The target was bacterial holo-[acyl-carrier-protein] synthase, the enzyme that attaches a phosphopantetheine arm to acyl carrier protein. Its site was a mostly helical surface bordered by loops, mixing charged and hydrophobic side chains.

Target sequence: MIRGIGIDIISVEKVARALSRQARFRNRVFTPPEQALCEQRPSPATHYAGKFAAKEAFLKALGREERRGIGWRDIEVLNTPGGQPYYRISGPAGAALAEAGGKVLLSLSHSDGFAVAFCLIEK

Starting nanobody: QVQLQESGGGLVQAGGSLRLSCATSTHLSSSYNLAWFRQAPGKEREFVAVLFLSDGSTDYANSVKNRFTISRDNAKNTVYLQMNSLKPEDTAVYYCAAGNRYRVPYLPDYVRNWGQGTQVTVSS

Predicted complex (target, then binder):
Amino acid sequence: MIRGIGIDIISVEKVARALSRQARFRNRVFTPPEQALCEQRPSPATHYAGKFAAKEAFLKALGREERRGIGWRDIEVLNTPGGQPYYRISGPAGAALAEAGGKVLLSLSHSDGFAVAFCLIEK
Amino acid sequence: QVQLQESGGGLVQAGGSLRLSCATSTHLSSSYNLAWFRQAPGKEREFVAVLFLSDGSTDYANSVKNRFTISRDNAKNTVYLQMNSLKPEDTAVYYCAAGNRYRVPYLPDYVRNWGQGTQVTVSS
């Protein structure tokens, strides 16, 4: 049973500017594993944008996240060896996911300077 | 939702100083952060500074680092932005923003709680 859905679209250029203009943005939003995955790509900003959109899509799928103490780094967006994106959810986000249904799905795409993420939570 | 009201804007000569205030409608717990953004004519709203209420730590945009200081007065439910060594490129409408302490509002597109803004004009 579908318990929540969330979608987010974000400009790669806006994320690139945040990465260059704000010294702590990278480290406060993304975990070291996420950063390593982005930095090994030809266009790191594109992949940072995708991961950020995925974090926001997850929060939208959960709904009332502001009362649960969920941070950006509690919602990790990683890749399998084959390149498929997936969530690794921890801390308060993990507790919220378990209450909502326990299963989470992710689809990610980027085109023409935008990244889009779709999150589905099911029981 | 907490209400935010900026004040203290005005006209100042280059090299001068100005202090902006952001009054909050209620005392904000350590579960918030408070940020300043600015928007110059014809440009997008951009991050300036953030104060983390949990531990008092701060972060600044590279363009204002060492010139601007964000601080707080708990007794008055007020956050300040002290702006020193002002330059013409600091001319903008300055906005106060509140956000969840766990998710820093670096990107204006994801800020959901804005003040109404106060104009700062720096003349050469």

All structures and changes in binding described here were computed, and none was measured. Numbering runs sequentially along each chain, not by an antibody scheme. Every swap was made on the binder, working from the current lead, which was initially the starting nanobody.

Design 1 combined Asp59Ile in CDR2 with Arg103Ser in CDR3. Asp59 had formed a salt bridge with target Arg24, while Arg103 had rested on target Leu59, Gly71 and Trp72 and hydrogen-bonded to the Ile70 backbone. With these swaps, predicted binding suffered badly. No reliable pose emerged, perhaps because isoleucine cannot pair with a charge and serine is too short to replace arginine's packing.

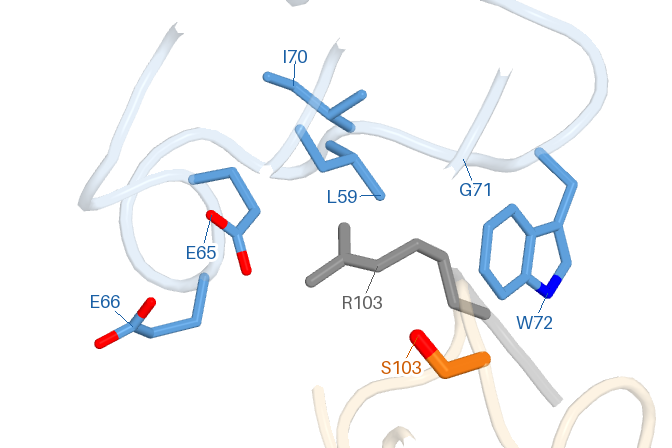
Arg103Ser laid onto the earlier design's pose near target Leu59, Ile70 and Trp72, with the old side chain gray, the new one orange and target residues blue. The close-ups each come from a single predicted structure, whose polar contacts are dashed; the description keeps to bonds found in a majority of the models.

Design 2 tried Tyr106Thr and Tyr110Met in CDR3. Tyr106 had lain against target Gln22, Phe25 and Arg28. Tyr110 had contacted target Ile10, Phe52 and Glu56 and hydrogen-bonded to Asp8. Set against the current lead, this variant was a far weaker predicted binder. Its placement was uncertain, and removing two rings at once may have cost too much contact surface.

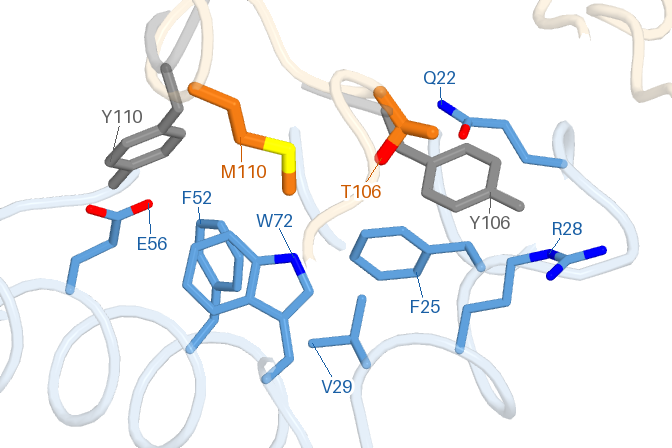
Tyr110Met and Tyr106Thr with target Gln22, Phe25, Arg28 and Phe52.

Design 3 carried Tyr102Ala, Leu107Phe and Tyr110Phe, all in CDR3. Tyr102 had touched target Gly69 and Ile70, Leu107 had touched target Phe52, and Tyr110 had supplied the bond to target Asp8. The prediction called binding greatly weakened. The pose shifted: Ala102 met target Trp72, Phe107 spread across a patch including target Ile10, Val15 and Phe25, and Phe110 only grazed the target. Binder Glu44, Glu46 and Asp59 each lost a salt bridge, which probably outweighed the added packing.

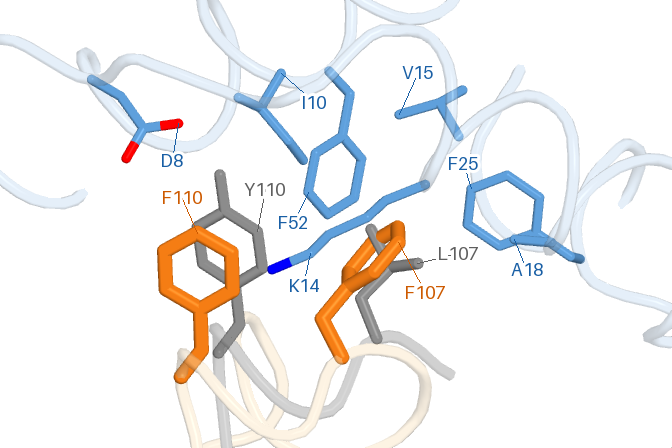
Leu107Phe and Tyr110Phe with target Asp8, Ile10, Val15, Phe25 and Phe52.

Design 4 paired Asn100Asp and Leu107Thr in CDR3. Asn100 had hydrogen-bonded to the backbone of target Glu66, and Leu107 had leaned on target Phe52. Under these swaps, the modelled interface became far weaker, with no settled pose. Aspartate lacks asparagine's side-chain donor, and threonine is smaller and more polar than leucine, so either could have been responsible.

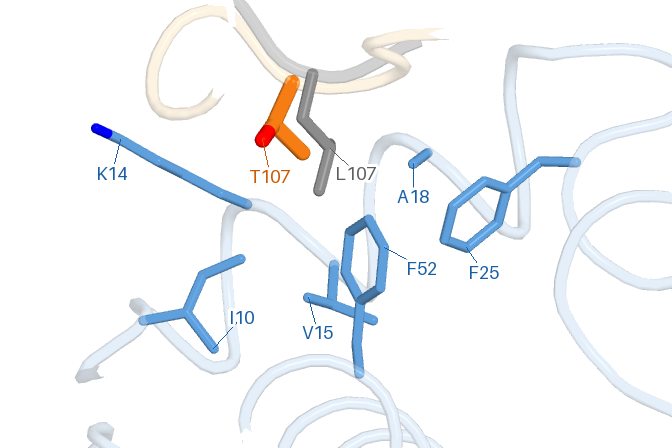
Leu107Thr with target Ile10, Val15, Ala18, Phe25 and Phe52.

Design 5 introduced Tyr102Arg and Tyr110Met, replacing one ring beside target Gly69 and Ile70 and another beside target Asp8, Ile10, Phe52 and Glu56. Given this pair, binding was expected to improve, and the design became the current lead. Arg102 formed a salt bridge with target Asp74 and hydrogen bonds to the Gly69 and Trp72 backbones. Met110 settled among target Val29, Phe52 and Trp72, a setting suited to a flexible, nonpolar chain. Binder Arg103 also gained a salt bridge to target Glu66. Neither swap could be credited alone, though the result made Tyr106Thr the likelier problem in design 2.

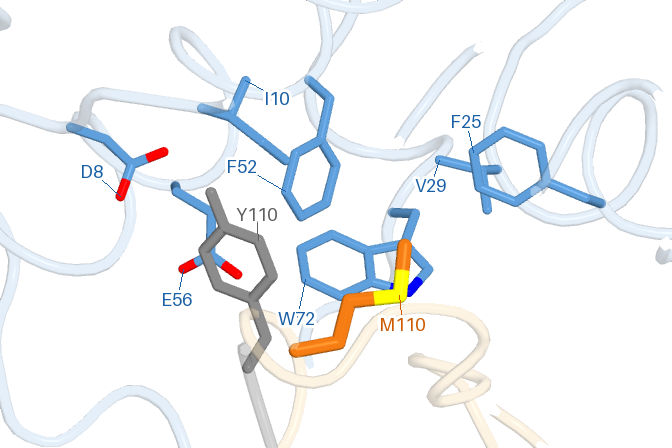
Tyr110Met with target Asp8, Val29, Phe52 and Trp72.

Design 6 added Leu107Phe and Arg112Lys in CDR3. In the new lead, Leu107 touched target Lys14, Phe25 and Phe52, and Arg112 paired with target Glu56, Glu65 and Glu66. With these swaps on the binder, predicted binding went down. Phe107 packed more widely, but Lys112 held no lasting contact, and framework Glu44 and Glu46 each lost a salt bridge. Lysine may have been unable to span the acidic cluster as arginine's broad guanidinium group had.

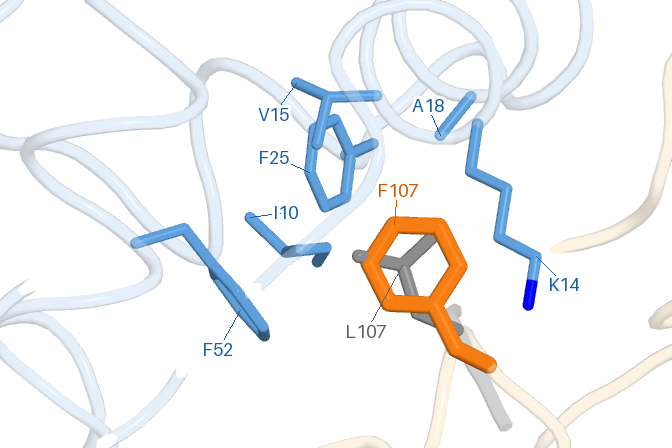
Leu107Phe with target Ile10, Lys14, Val15, Ala18, Phe25 and Phe52.

Design 7 tested Arg102Thr and Val104Ala in CDR3. Arg102 had engaged the target from Gly69 to Asp74, and the Val104 backbone had bonded to target Trp72. Here computed binding suffered heavily. Ala104 kept its backbone bond, whereas Thr102 reached only target Gly69 and Ile70, and binder Arg103 lost its pairing with target Glu66. The missing salt bridges pointed to position 102 as the likelier cause.

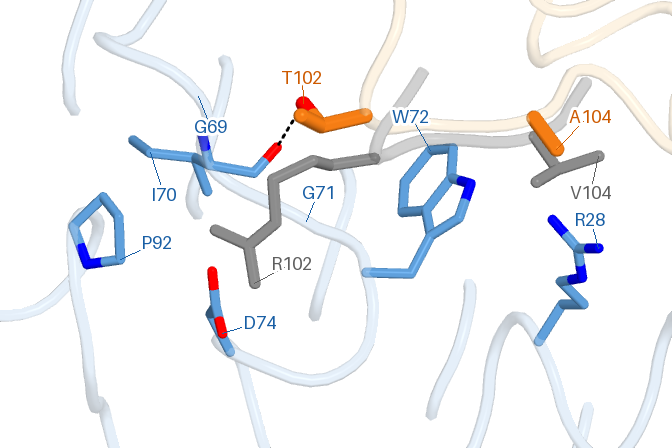
Arg102Thr and Val104Ala with target Gly69, Ile70, Trp72 and Asp74.

Design 8 made the CDR3 swaps Asn100Ser and Asp109Ser. Asn100 had only brushed target Glu66, Gly69 and Ile70, while Asp109 had touched target Ile10 and paired with Lys14. Compared with the current lead, the variant was predicted to be a weaker binder. Ser100 found no stable partner, and Ser109 merely skimmed target Phe52 and Glu56. Losing the charge opposite target Lys14 plausibly contributed, as did the loss of binder Arg103's salt bridge.

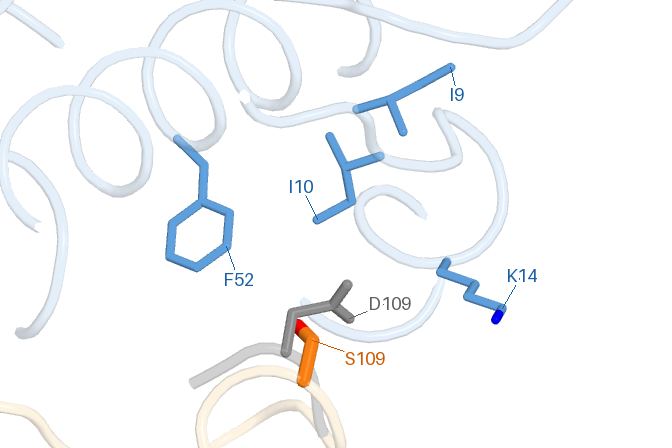
Asp109Ser with target Ile9, Ile10, Lys14 and Phe52.

Design 9 combined Arg103Thr, Pro108Arg and Arg112Lys in CDR3. Arg103 had lain along target Leu59 and Ile70 to Trp72 while pairing with Glu66. Pro108 had scarcely reached target Lys14, and Arg112 had held the target's glutamate cluster. The computed verdict was much weaker binding, without a dependable pose. Both arginines' salt bridges were at risk, and Arg108 may have been repelled by target Lys14.

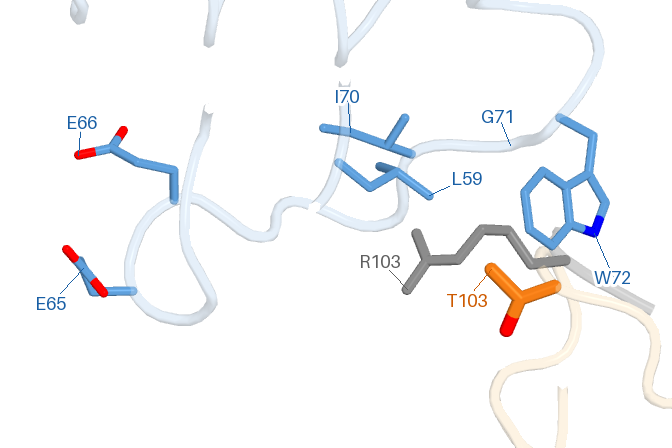
Arg103Thr with target Leu59, Glu66, Ile70 and Trp72.

Design 10 carried Tyr106Leu, Asp109Gln and Met110Gln. Tyr106 had packed around target Phe25 and hydrogen-bonded to Arg28, Asp109 had paired with target Lys14, and Met110 had sat among target Val29, Phe52 and Trp72. Under these swaps, the interface was predicted to become far weaker. No trustworthy contacts could be read, but removing a ring and a charge while making a hydrophobic contact polar offered a plausible explanation.

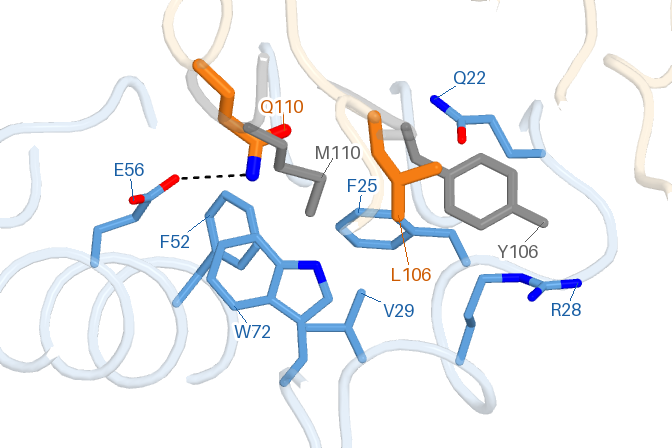
Tyr106Leu and Met110Gln with target Phe25, Arg28, Val29, Phe52 and Trp72.

Design 11 paired Asn100His with Leu107Ala. Asn100 had made only glancing contact near target Gly69, whereas Leu107 had pressed on target Lys14, Phe25 and Phe52. Given these swaps, expected binding was greatly diminished. The nanobody could not be placed reliably. Alanine probably left the hydrophobic patch uncovered, although an effect of the histidine could not be excluded.

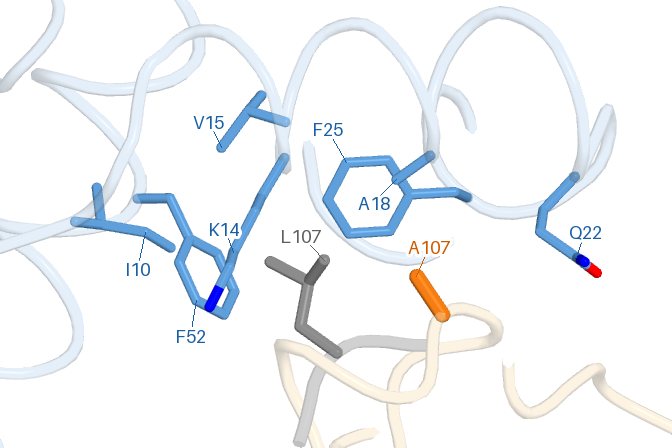
Leu107Ala with target Lys14, Ala18, Phe25 and Phe52.

Design 12 joined Phe52Ala in CDR2 to Leu107Lys and Asp109Trp. The binder's Phe52 had rested on target Arg28, Leu107 on the hydrophobic patch, and Asp109 against target Ile10 and Lys14. With this trio on the binder, predicted binding dropped steeply, and the pose was unresolved. Placing a positive charge in a nonpolar patch near target Lys14, while removing one of that lysine's acidic partners, was probably costly.

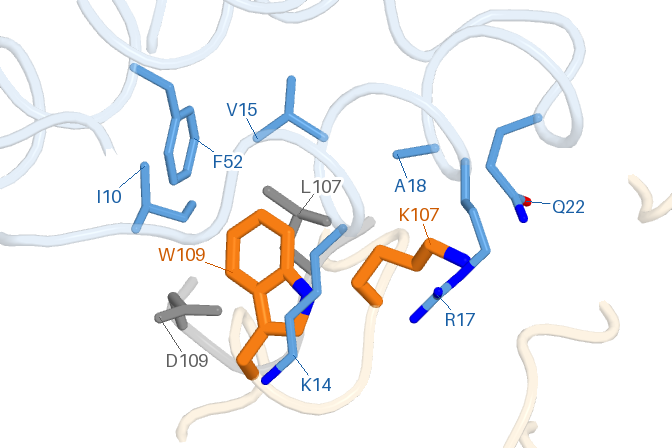
Asp109Trp and Leu107Lys with target Ile10, Lys14, Arg17 and Phe52.

Design 13 tried Tyr106Lys and Leu107Phe. Tyr106 had contacted target Gln22, Arg24, Phe25 and Arg28, and Leu107 had contacted target Lys14, Phe25 and Phe52. For this pair, modelled binding suffered severely. There was no convincing pose to inspect. Lysine may have been repelled by the two target arginines, and the bulkier ring at 107 may have added strain.

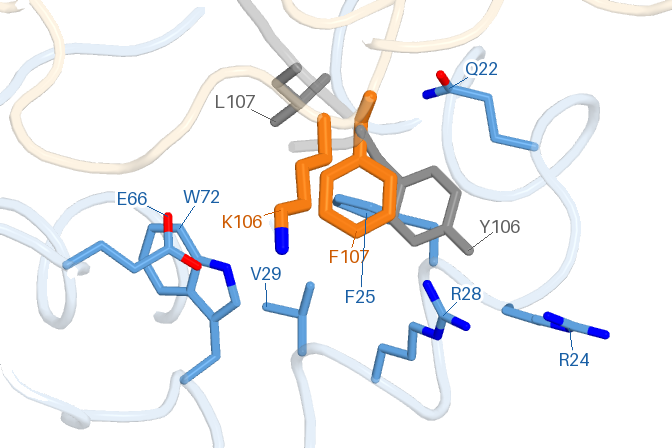
Leu107Phe and Tyr106Lys with target Gln22, Arg24, Phe25 and Arg28.

Design 14 combined Arg103Phe, Leu107Ile and Arg112Glu. Both arginines had paired with target glutamates, and Leu107 had covered target Phe25 and Phe52. Against the current lead, this variant was computed to be a much weaker binder. Its position remained undefined. A likely reason was the loss of both positive charges, with Glu112 now liable to repel the acidic cluster.

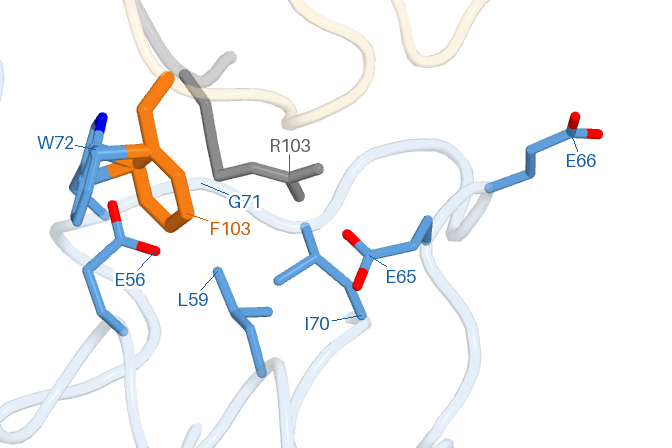
Arg103Phe with target Glu56, Leu59, Glu65, Glu66 and Trp72.

Design 15 carried Phe52Leu, Arg103Lys and Leu107Met. Binder Phe52 had touched target Arg28, Arg103 had engaged target Leu59, Glu66 and Ile70 to Trp72, and Leu107 had met target Lys14, Phe25 and Phe52. The prediction called binding improved, and this design became the current lead. Met107 kept leucine's contacts and added target Ile10, Val15 and Ala18. Lys103 retained the packing and salt bridge, though not the bond to the target Ile70 backbone. Leu52 hardly reached target Arg28, which binder Val104 now contacted. Phenylalanine at 107 had covered the same patch in less favored designs, so methionine's flexibility may have let it fit with less disturbance, but its effect was not isolated.

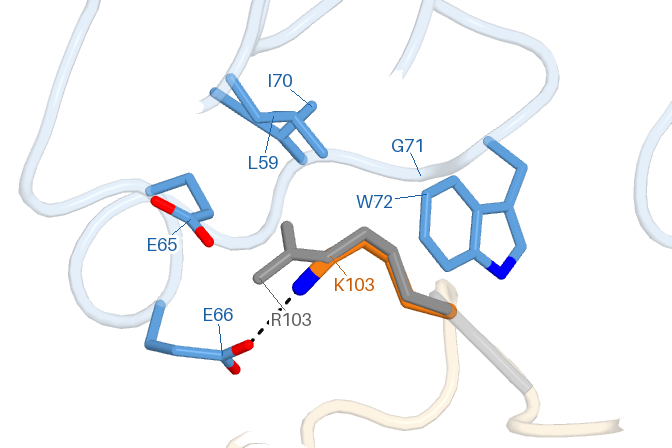
Arg103Lys with target Leu59, Glu66, Ile70, Gly71 and Trp72.

Design 16 restored two starting residues through Arg102Tyr and Lys103Arg. Arg102 had bonded to target Gly69, Trp72 and Asp74 and touched Gly71 and Pro92, while Lys103 had paired with target Glu66. Under these swaps, the predicted interface became weaker. Tyr102 only leaned on target Arg68 and Gly69, and Arg103 bonded to the backbones of target Arg67 and Ile70. Neither made a salt bridge, which probably explained the decline.

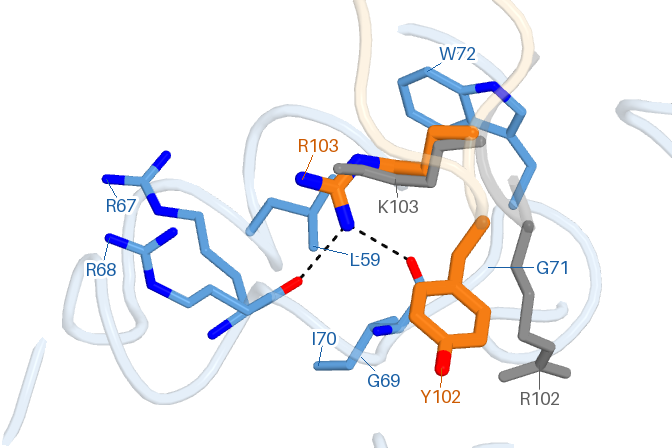
Lys103Arg and Arg102Tyr with target Arg67, Arg68, Gly69, Ile70 and Trp72.

The best overall was design 15, predicted to bind far better than the start, with a confidently modelled interface. It carried Phe52Leu, Tyr102Arg, Arg103Lys, Leu107Met and Tyr110Met.

Final sequence: QVQLQESGGGLVQAGGSLRLSCATSTHLSSSYNLAWFRQAPGKEREFVAVLLLSDGSTDYANSVKNRFTISRDNAKNTVYLQMNSLKPEDTAVYYCAAGNRRKVPYMPDMVRNWGQGTQVTVSS

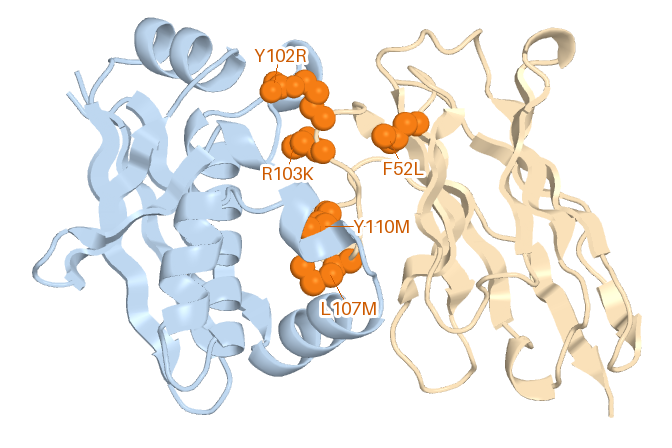
The whole final complex, with the target pale blue, the binder pale orange and side chains that differ from the start as orange spheres.

The predictions favored a CDR3 with a hydrophobic center flanked by matched charges, although the grouped swaps left each position's role an inference. At the center, flexible methionines at 107 and 110 covered the surface around target Phe25 and Phe52, and Tyr106 supplied a ring and a hydrogen bond to target Arg28. Around them, the preferred binder had arginine at 102 for target Asp74, a long positive side chain at 103 for target Glu66, aspartate at 109 for target Lys14, and arginine at 112 for target Glu56 and Glu65. Framework Glu44 added salt bridges to target Lys14 and Arg17. The predictions disfavored designs that gave up these charge pairs, replaced Tyr106, or put a small, polar, beta-branched or aromatic residue at 107. Wider packing at one position was not favored when salt bridges elsewhere were lost with it.